Client: Which surface of the target does this nanobody cover?

Consultant: It covers strands and an adjoining loop on the CBM20 domain of rice 4-alpha-glucanotransferase DPE2. All structures and binding changes here are computed predictions, not observations.

Client: The target sequence is: KKSLNTVTLVFKLPYYTQWGQSLLIAGSEPALGSWNVKQGLSLSPVHQGNELIWSGRVSVATGFTCQYNYYVVDDNKNVLRSESGEKRKLVLPEGVQDGDVVEIRDWWQ

The starting nanobody is: QLQLVESGGGLVQAGGSMRLSCAASRNINFDGMGWHRQAPGKQRELVAKIAGGIIIYADSVKGRFTISRDNTKNTVYLQMNSLKVEDTAVYYCAAEYDGGRLYYWGQGTQVTVSS

The predicted pose of the binder on its target:
């Protein structure tokens, strides 16, 4: 079985955390844990200038679409804070093809 | 893989001019294209972009840099005049989707301005 027609998504979120906290994405599709936070995409912090940027990557199908949100979690993935309002929606642009890398820049809401 | 291919960088004396080009390897309907730069130890910053018929320049380059786009070739250009040492940076081509939320980045080209 070939791994064709996949796109790499790179999520970026500026967010300052206290020690012992981290950022995670949970979303509608299995690649994002099917809304199960413990199965979501854990993000890693990167310092960029004076900002703390949380980043994570995941490979998905070229036709991928989803809903998702960011969560602040502790070391056991207990949710400490979640985004308010409606779930975020991601629809990849037309013409995205196998091997493309798309960066998504989000802000906490 | 979609690639943004930058060309035109290099070494130039202060007061000189340089032209950067960036071409997308595929015809994807981008909302906008533009240039960002990153000097050593600094955050990447917008230099200029064209999106939805609107052109935006960073204050530091207004009057000196001109961005243009060839809509038929998904190519963007940056004409840089009256270059200053402070313009020294890696210049990255960017393509934007979804109102500037989704990005595709080039690999960058070095511009070095000597005094």
């Amino acid at each position: 079985k070939k791994s064709l027609n996949t796109v790499t998504l790179v999520f970026k979120l500026p967010y300052y955390t206290q020690w012992g906290q981290s950022l995670l994405i949970a979303g509608s599709e299995p690649a994002l844990g099917s809304w199960n936070v413990k199965q979501g995409l854990s993000l890693s912090p990167v310092h960029q200038g004076n900002e703390l940027i949380w980043s994570g990557r995941v490979s998905v199908a070229t036709g991928f679409t989803c809903q998702y949100n960011y969560y602040v979690v502790d070391d056991n993935k207990n949710v400490l804070r979640s985004e308010s309002g409606e779930k975020r929606k991601l629809v990849l642009p037309e013409g995205v093809q196998d091997g493309d890398v798309v960066e998504i820049r989000d802000w906490w809401q | 893989q979609l690639q943004l291919v930058e060309s035109g960088g290099g070494l130039v004396q202060a007061g000189g001019s340089m032209r950067l080009s960036c071409a997308a390897s595929r015809n994807i309907n981008f909302d906008g294209m533009g240039w960002h730069r990153q000097a050593p130890g600094k955050q990447r910053e917008l230099v200029a972009k064209i999106a939805g018929g609107i052109i935006i320049y960073a204050d530091s380059v207004k009057g000196r840099f001109t961005i243009s786009r060839d809509n038929t070739k998904n190519t963007v250009y940056l004409q840089m005049n009256s270059l200053k040492v402070e313009d020294t940076a890696v210049y990255y081509c960017a393509a934007e989707y979804d109102g500037g939320r989704l990005y595709y980045w080039g690999q960058g080209t070095q511009v070095t301005v000597s005094s």

How do they meet?

Consultant: Numbering sequentially along each chain, without an antibody scheme, the binder's CDR3 pairs with the backbone of target Glu103 and Arg105. Its CDR1 meets the target loop from Gly95 to Asp100. Each step makes a substitution in the baseline, the best design so far.

Client: Binder Leu102 rests against target Leu90, Pro93, Val102 and Ile104. In the model, does Leu102 to Val tighten or loosen the complex?

Consultant: It loosens the modelled complex. The binder shifts, and valine only grazes target Glu103. It is probably too short to reach the hydrophobic patch.

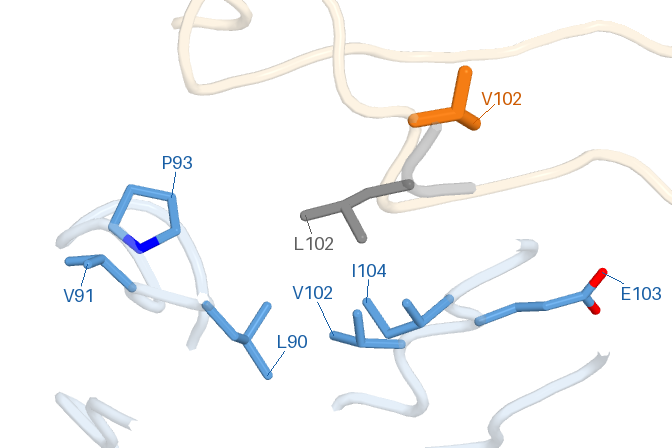
Binder Leu102 to Val, with the old side chain gray, the new one orange, and target residues including Leu90, Pro93, Val102 and Ile104 blue. Each close-up shows one of several predicted models, with close polar atoms joined by dashes; the text follows the consensus of the predictions, so the two can differ.

Client: Before I order Leu102 to Phe, on that same patch, does it hurt binding?

Consultant: No, it is predicted to be essentially neutral. The ring touches the same residues, so there seems to be room for it, without any benefit. Leucine stays.

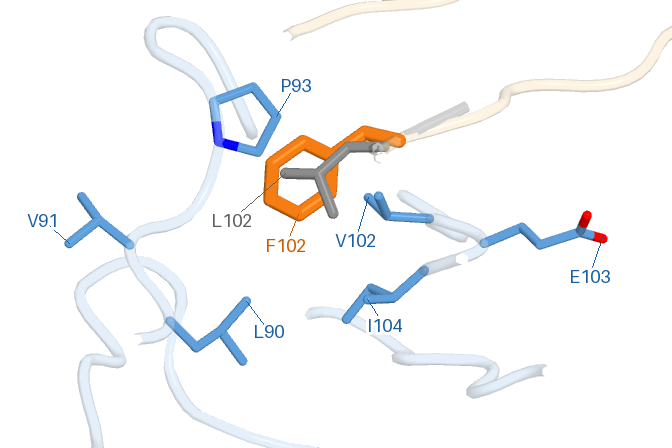
Binder Leu102 to Phe, with target Leu90, Pro93, Val102 and Ile104.

Client: Suppose Leu102 to Tyr were present there instead. Would this be a poorer binder?

Consultant: No, about as good in the prediction. Tyrosine keeps the packing and adds a hydrogen bond to the backbone of target Val91, which may only repay the cost of taking its hydroxyl out of water. The baseline stands.

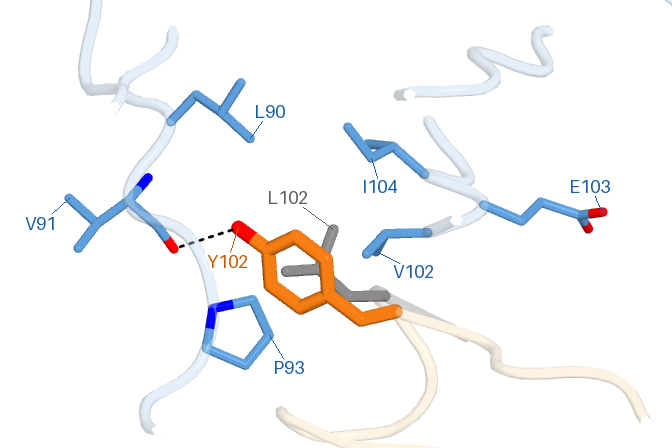
Binder Leu102 to Tyr, with target Leu90, Val91, Pro93, Val102 and Ile104.

Client: Binder Tyr103 pairs backbones with target Glu103 and leans on target Arg105. Frankly, is Tyr103 to Pro bad news?

Consultant: Yes, predicted binding suffers badly, and the binder cannot be placed reliably. Proline lacks an amide hydrogen and restricts the backbone, so it probably breaks the strand pairing.

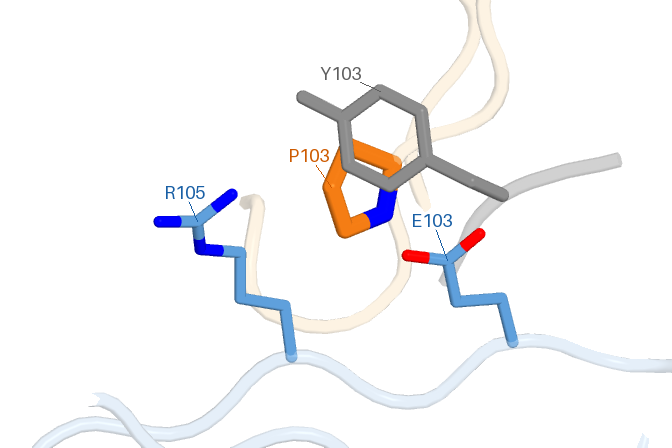
Binder Tyr103 to Pro, with target Glu103 and Arg105.

Client: Binder Tyr104, also in CDR3, lies against target Asp100. Does Tyr104 to Met cost us anything?

Consultant: No, it brings a large predicted gain and enters the baseline. Methionine touches both Asp100 and Val102 of the target. Its flexible, nonpolar chain may settle there more easily than a rigid ring.

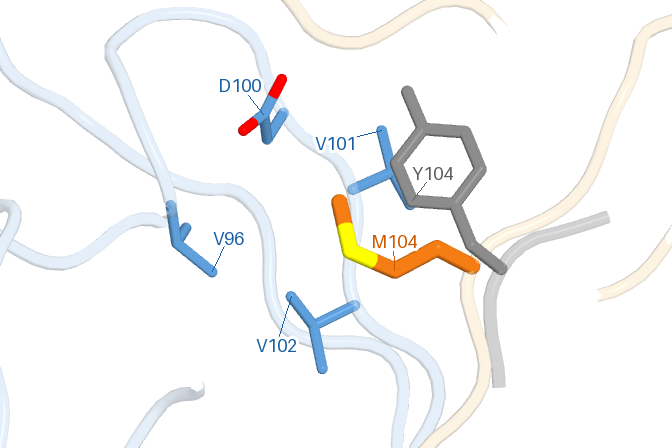
Binder Tyr104 to Met, with target Val96, Asp100, Val101 and Val102.

Client: Back at binder Tyr103, beside target Glu103 and Arg105, does Tyr103 to Asn tighten or loosen the complex?

Consultant: It probably loosens the modelled complex, so tyrosine stays. Backbone pairing survives, but the packing against target Arg105 goes, and binder Met104 loses target Val102. A short polar side chain may support this strand less well.

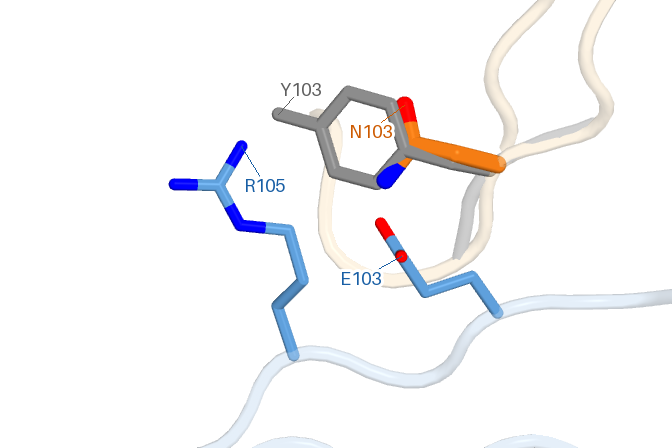
Binder Tyr103 to Asn, with target Glu103 and Arg105.

Client: Binder Met104 touches target Asp100 and Val102. Before Met104 to Asn goes on the order sheet, does it hurt binding?

Consultant: Yes, predicted binding falls sharply. Asparagine trades that packing for a hydrogen bond to the backbone of target Val101, apparently a poor substitute for nonpolar contact.

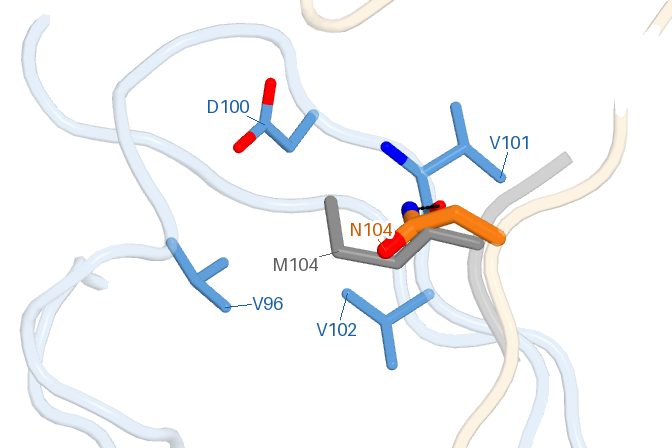
Binder Met104 to Asn, with target Val96, Asp100, Val101 and Val102.

Client: Suppose we change binder Tyr103 to Lys, where the tyrosine meets target Glu103 and Arg105. Would binding be poorer?

Consultant: No, it is expected to be about as good, and the baseline is unchanged. Lysine keeps the backbone pairing but loses the packing against target Arg105, which suggests that contact is dispensable.

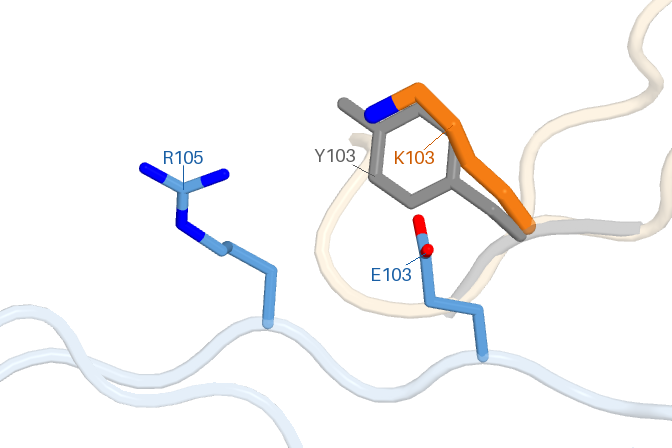
Binder Tyr103 to Lys, with target Glu103 and Arg105.

Client: At that same spot, is binder Tyr103 to Leu bad news?

Consultant: No, good news: predicted binding rises, and Leu103 joins Met104 in the baseline. Leucine pairs with target Glu103 and rests on target Arg105 just as tyrosine does, so the contacts don't explain the gain.

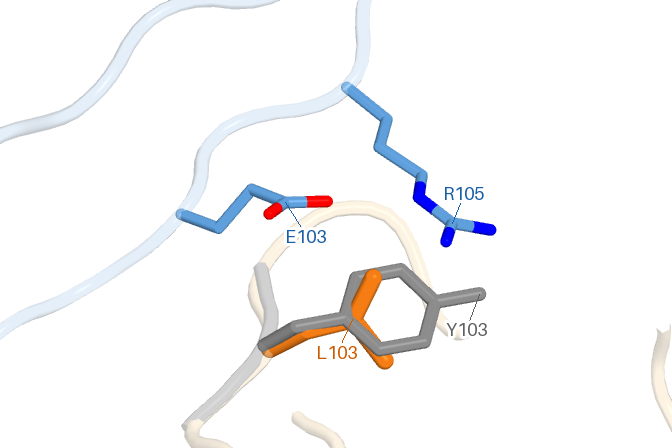
Binder Tyr103 to Leu, with target Glu103 and Arg105.

Client: With binder Met104 against target Asp100 and Val102, does reverting Met104 to Tyr cost us anything now?

Consultant: Yes, a great deal of predicted binding is lost. Tyrosine touches both residues this time, so merely reaching target Val102 cannot explain methionine's advantage. Shape or flexibility is the likelier reason.

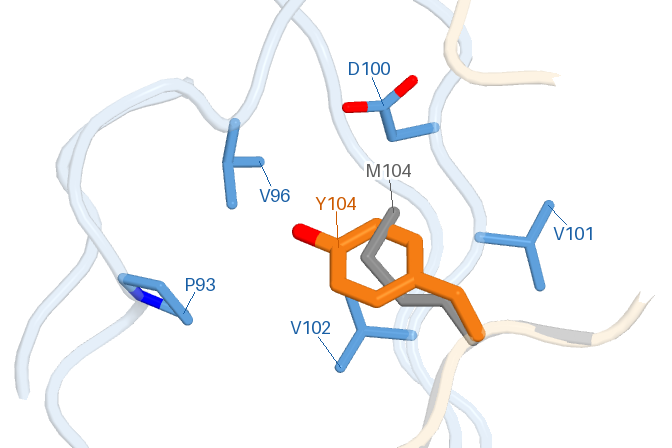
Binder Met104 to Tyr, with target Pro93, Val96, Asp100 and Val102.

Client: Binder Leu102 still covers target Leu90, Pro93, Val102 and Ile104. Does Leu102 to His tighten or loosen the complex?

Consultant: It greatly loosens the modelled complex, leaving no trustworthy arrangement. Since phenylalanine and tyrosine fit, the trouble is probably histidine's more polar ring on a hydrophobic patch.

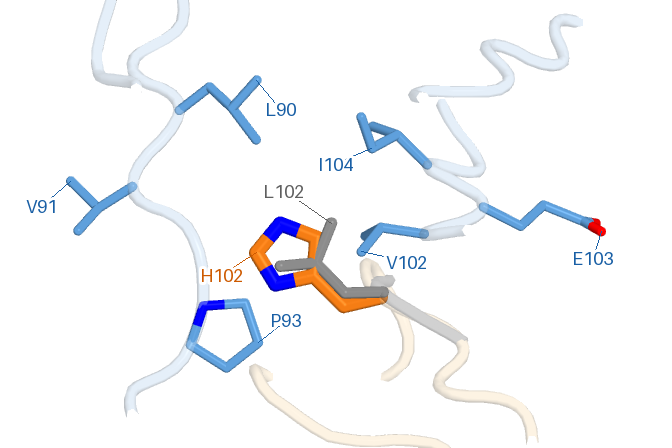
Binder Leu102 to His, with target Leu90, Pro93, Val102 and Ile104.

Client: Binder Tyr97, in CDR3, sits against target Pro93. Before I order Tyr97 to Ile, does it hurt binding?

Consultant: No, the prediction is essentially neutral, and tyrosine stays. Isoleucine also touches target Pro93, while contacts elsewhere come and go. An aromatic ring seems unnecessary here.

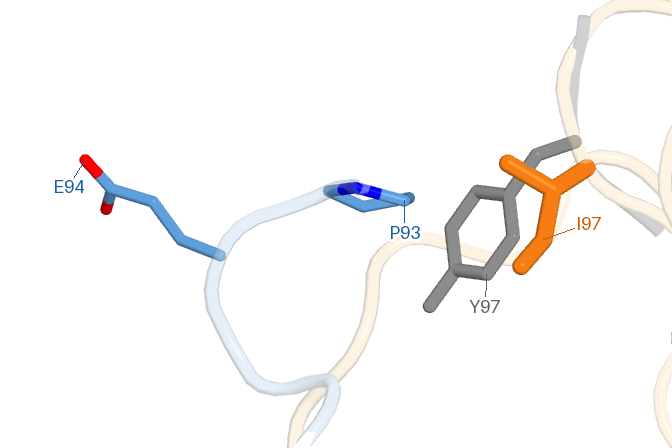
Binder Tyr97 to Ile, with target Pro93 and Glu94.

Client: Binder Arg101, in CDR3, has many target partners: hydrogen bonds to Tyr68 and the Lys89 backbone, backbone pairing with Arg105, packing against Ile104 and a salt bridge to Asp106. It also sits near the like charge of target Arg88. Would Arg101 to His make a poorer binder?

Consultant: Yes, a poorer one in the model. Histidine keeps target Tyr68, Ile104 and Arg105, but loses Lys89 and makes a hydrogen bond to Asp106 in place of the salt bridge. Arginine's reach and charge probably both matter.

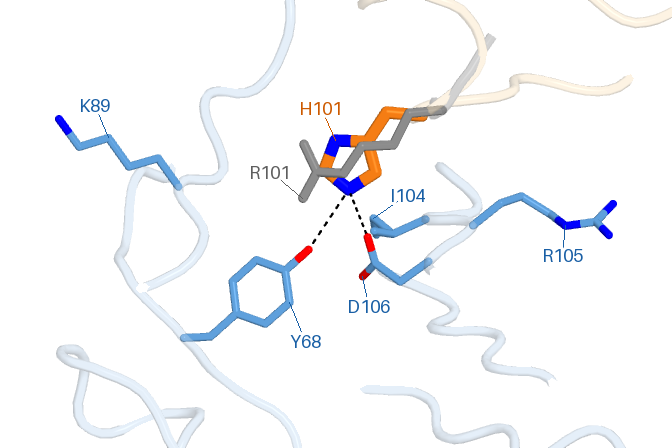
Binder Arg101 to His, with target Tyr68, Lys89, Ile104, Arg105 and Asp106.

Client: In CDR1, binder Ile28 touches target Gly95. Plainly, is Ile28 to Ala bad news?

Consultant: No, predicted binding improves, and Ala28 is carried forward. Alanine still touches target Gly95, and binder Tyr97 now reaches target Val96, though some packing elsewhere is lost. A smaller side chain may let the binder settle better against this loop.

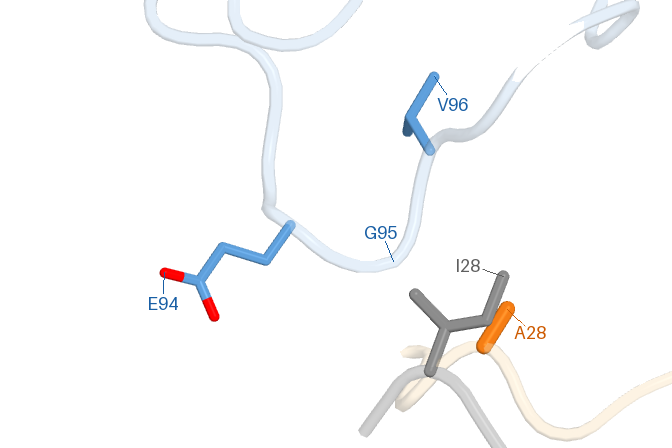
Binder Ile28 to Ala, with target Glu94, Gly95 and Val96.

Client: Binder Leu103 pairs with target Glu103 and rests on target Arg105. Does reverting Leu103 to Tyr cost us anything?

Consultant: No cost; predicted binding holds, as do both contacts. Leucine stays, but its earlier edge over tyrosine doesn't show on this baseline, so it may depend on context.

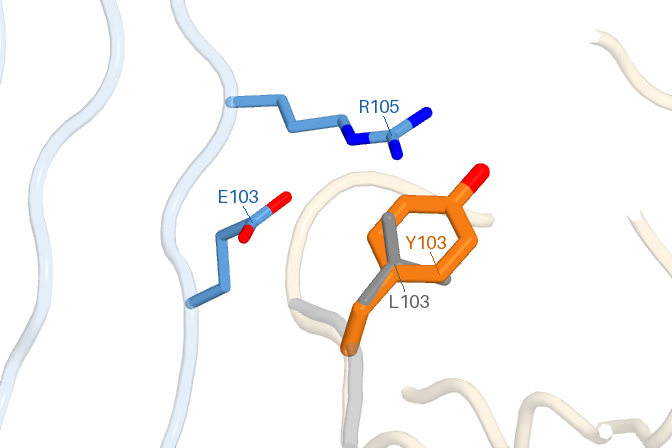
Binder Leu103 to Tyr, with target Glu103 and Arg105.

Client: Starting from those same contacts, does binder Leu103 to Met tighten or loosen the complex?

Consultant: It slightly loosens the modelled complex. Methionine keeps both, so they don't explain the dip. Elsewhere, binder Arg26 loses its hydrogen bond to target Gln97, but that also happens in neutral steps.

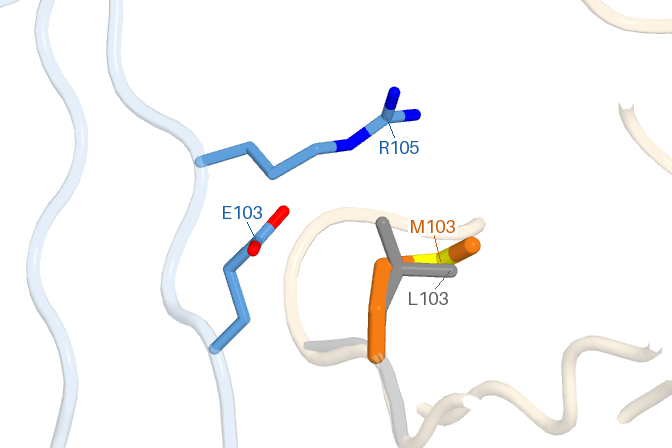
Binder Leu103 to Met, with target Glu103 and Arg105.

Client: Binder Arg26, in CDR1, forms a salt bridge with target Asp100, hydrogen bonds to the target's Gly95 backbone and Gln97, and lies against that glutamine. Suppose Arg26 to Ser were present. Would this be a poorer binder?

Consultant: Yes, a far poorer one by prediction. Serine makes no lasting contact, the binder shifts, and its Ala28 leaves target Gly95. The long, charged arginine probably anchors CDR1 to this loop.

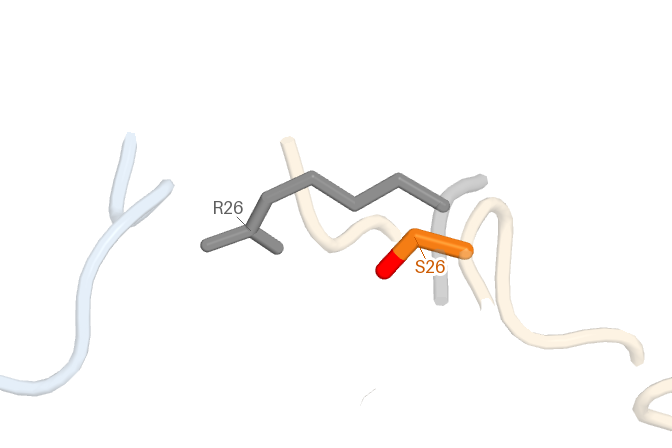
Binder Arg26 to Ser, with the old binder laid onto the new pose and no target residue close enough to draw.

Client: Binder Arg101 still engages target Tyr68, Lys89, Arg105 and Asp106. Is Arg101 to Thr bad news?

Consultant: Yes, predicted binding suffers severely, and no dependable binding position emerges. Threonine is presumably too short to span those partners, and it has no charge to offer target Asp106.

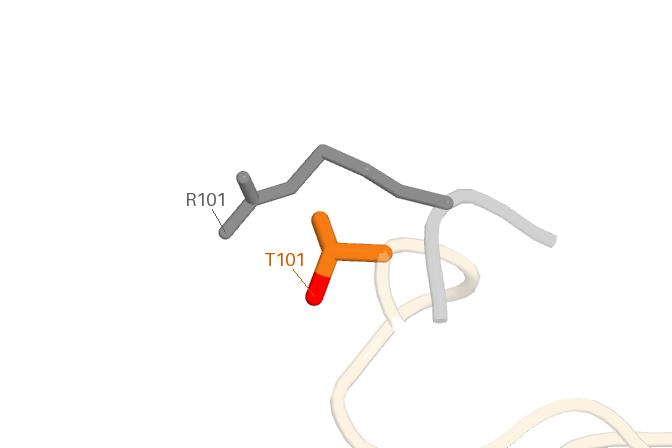
Binder Arg101 to Thr, with the old binder laid onto the new pose and no target residue close enough to draw.

Client: Binder Met104 still lies on target Asp100 and Val102. With Ala28 and Leu103 in the baseline, does Met104 to Asn cost us anything?

Consultant: Yes, predicted binding is lost. Asparagine again exchanges the packing for a hydrogen bond to the target's Val101 backbone, which supports the idea that this site prefers a nonpolar chain.

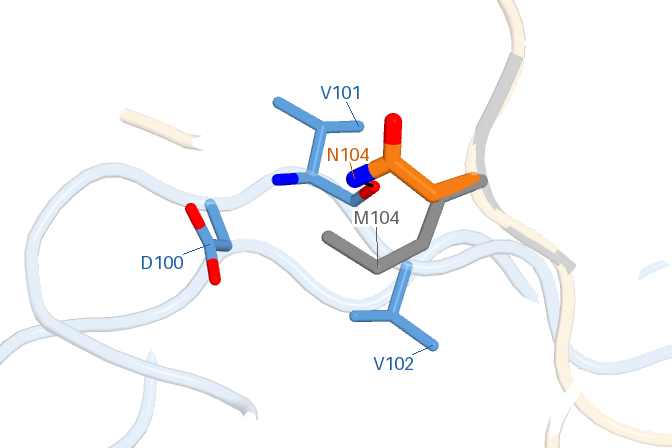
Binder Met104 to Asn, with target Asp100, Val101 and Val102.

Client: Which design comes out best overall?

Consultant: The one carrying Ile28 to Ala, Tyr103 to Leu and Tyr104 to Met. It is predicted to bind far better than the start, with a confidently modelled interface. Its sequence is: QLQLVESGGGLVQAGGSMRLSCAASRNANFDGMGWHRQAPGKQRELVAKIAGGIIIYADSVKGRFTISRDNTKNTVYLQMNSLKVEDTAVYYCAAEYDGGRLLMWGQGTQVTVSS

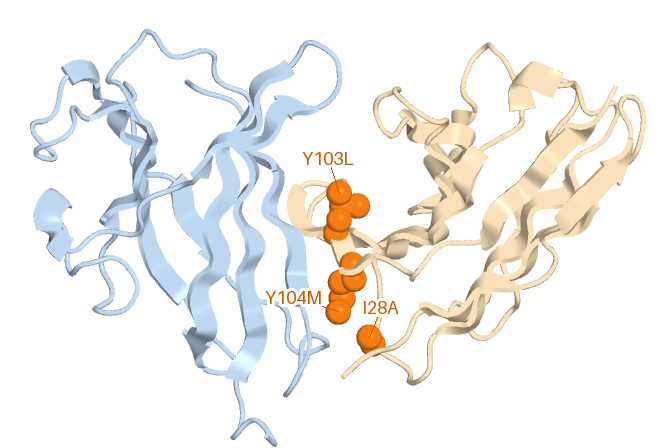
The whole final complex, with the target pale blue, the binder pale orange, and the side chains that differ from the start as orange spheres.

Client: So what does this target want from a binder?

Consultant: The predictions favor a CDR3 that pairs with the target's strand, together with two binder arginines: Arg26 for target Gly95, Gln97 and Asp100, and Arg101 for target Tyr68, Lys89 and Asp106. Binder position 102 needs a sizeable hydrophobic side chain for the patch around target Leu90 and Pro93, with leucine, phenylalanine and tyrosine about equal. At binder position 104, flexible, nonpolar methionine does best of those tried, and at 28, small alanine beats isoleucine.

Binder position 97 accepts tyrosine or isoleucine. Position 103 seems to work mainly through its backbone: leucine or tyrosine suits it, and lysine is tolerated.

On the binder, the predictions argue against replacing either arginine with something shorter and uncharged, against valine or histidine at 102, and against tyrosine or asparagine at 104. At 103, they disfavor methionine slightly, asparagine probably, and proline strongly.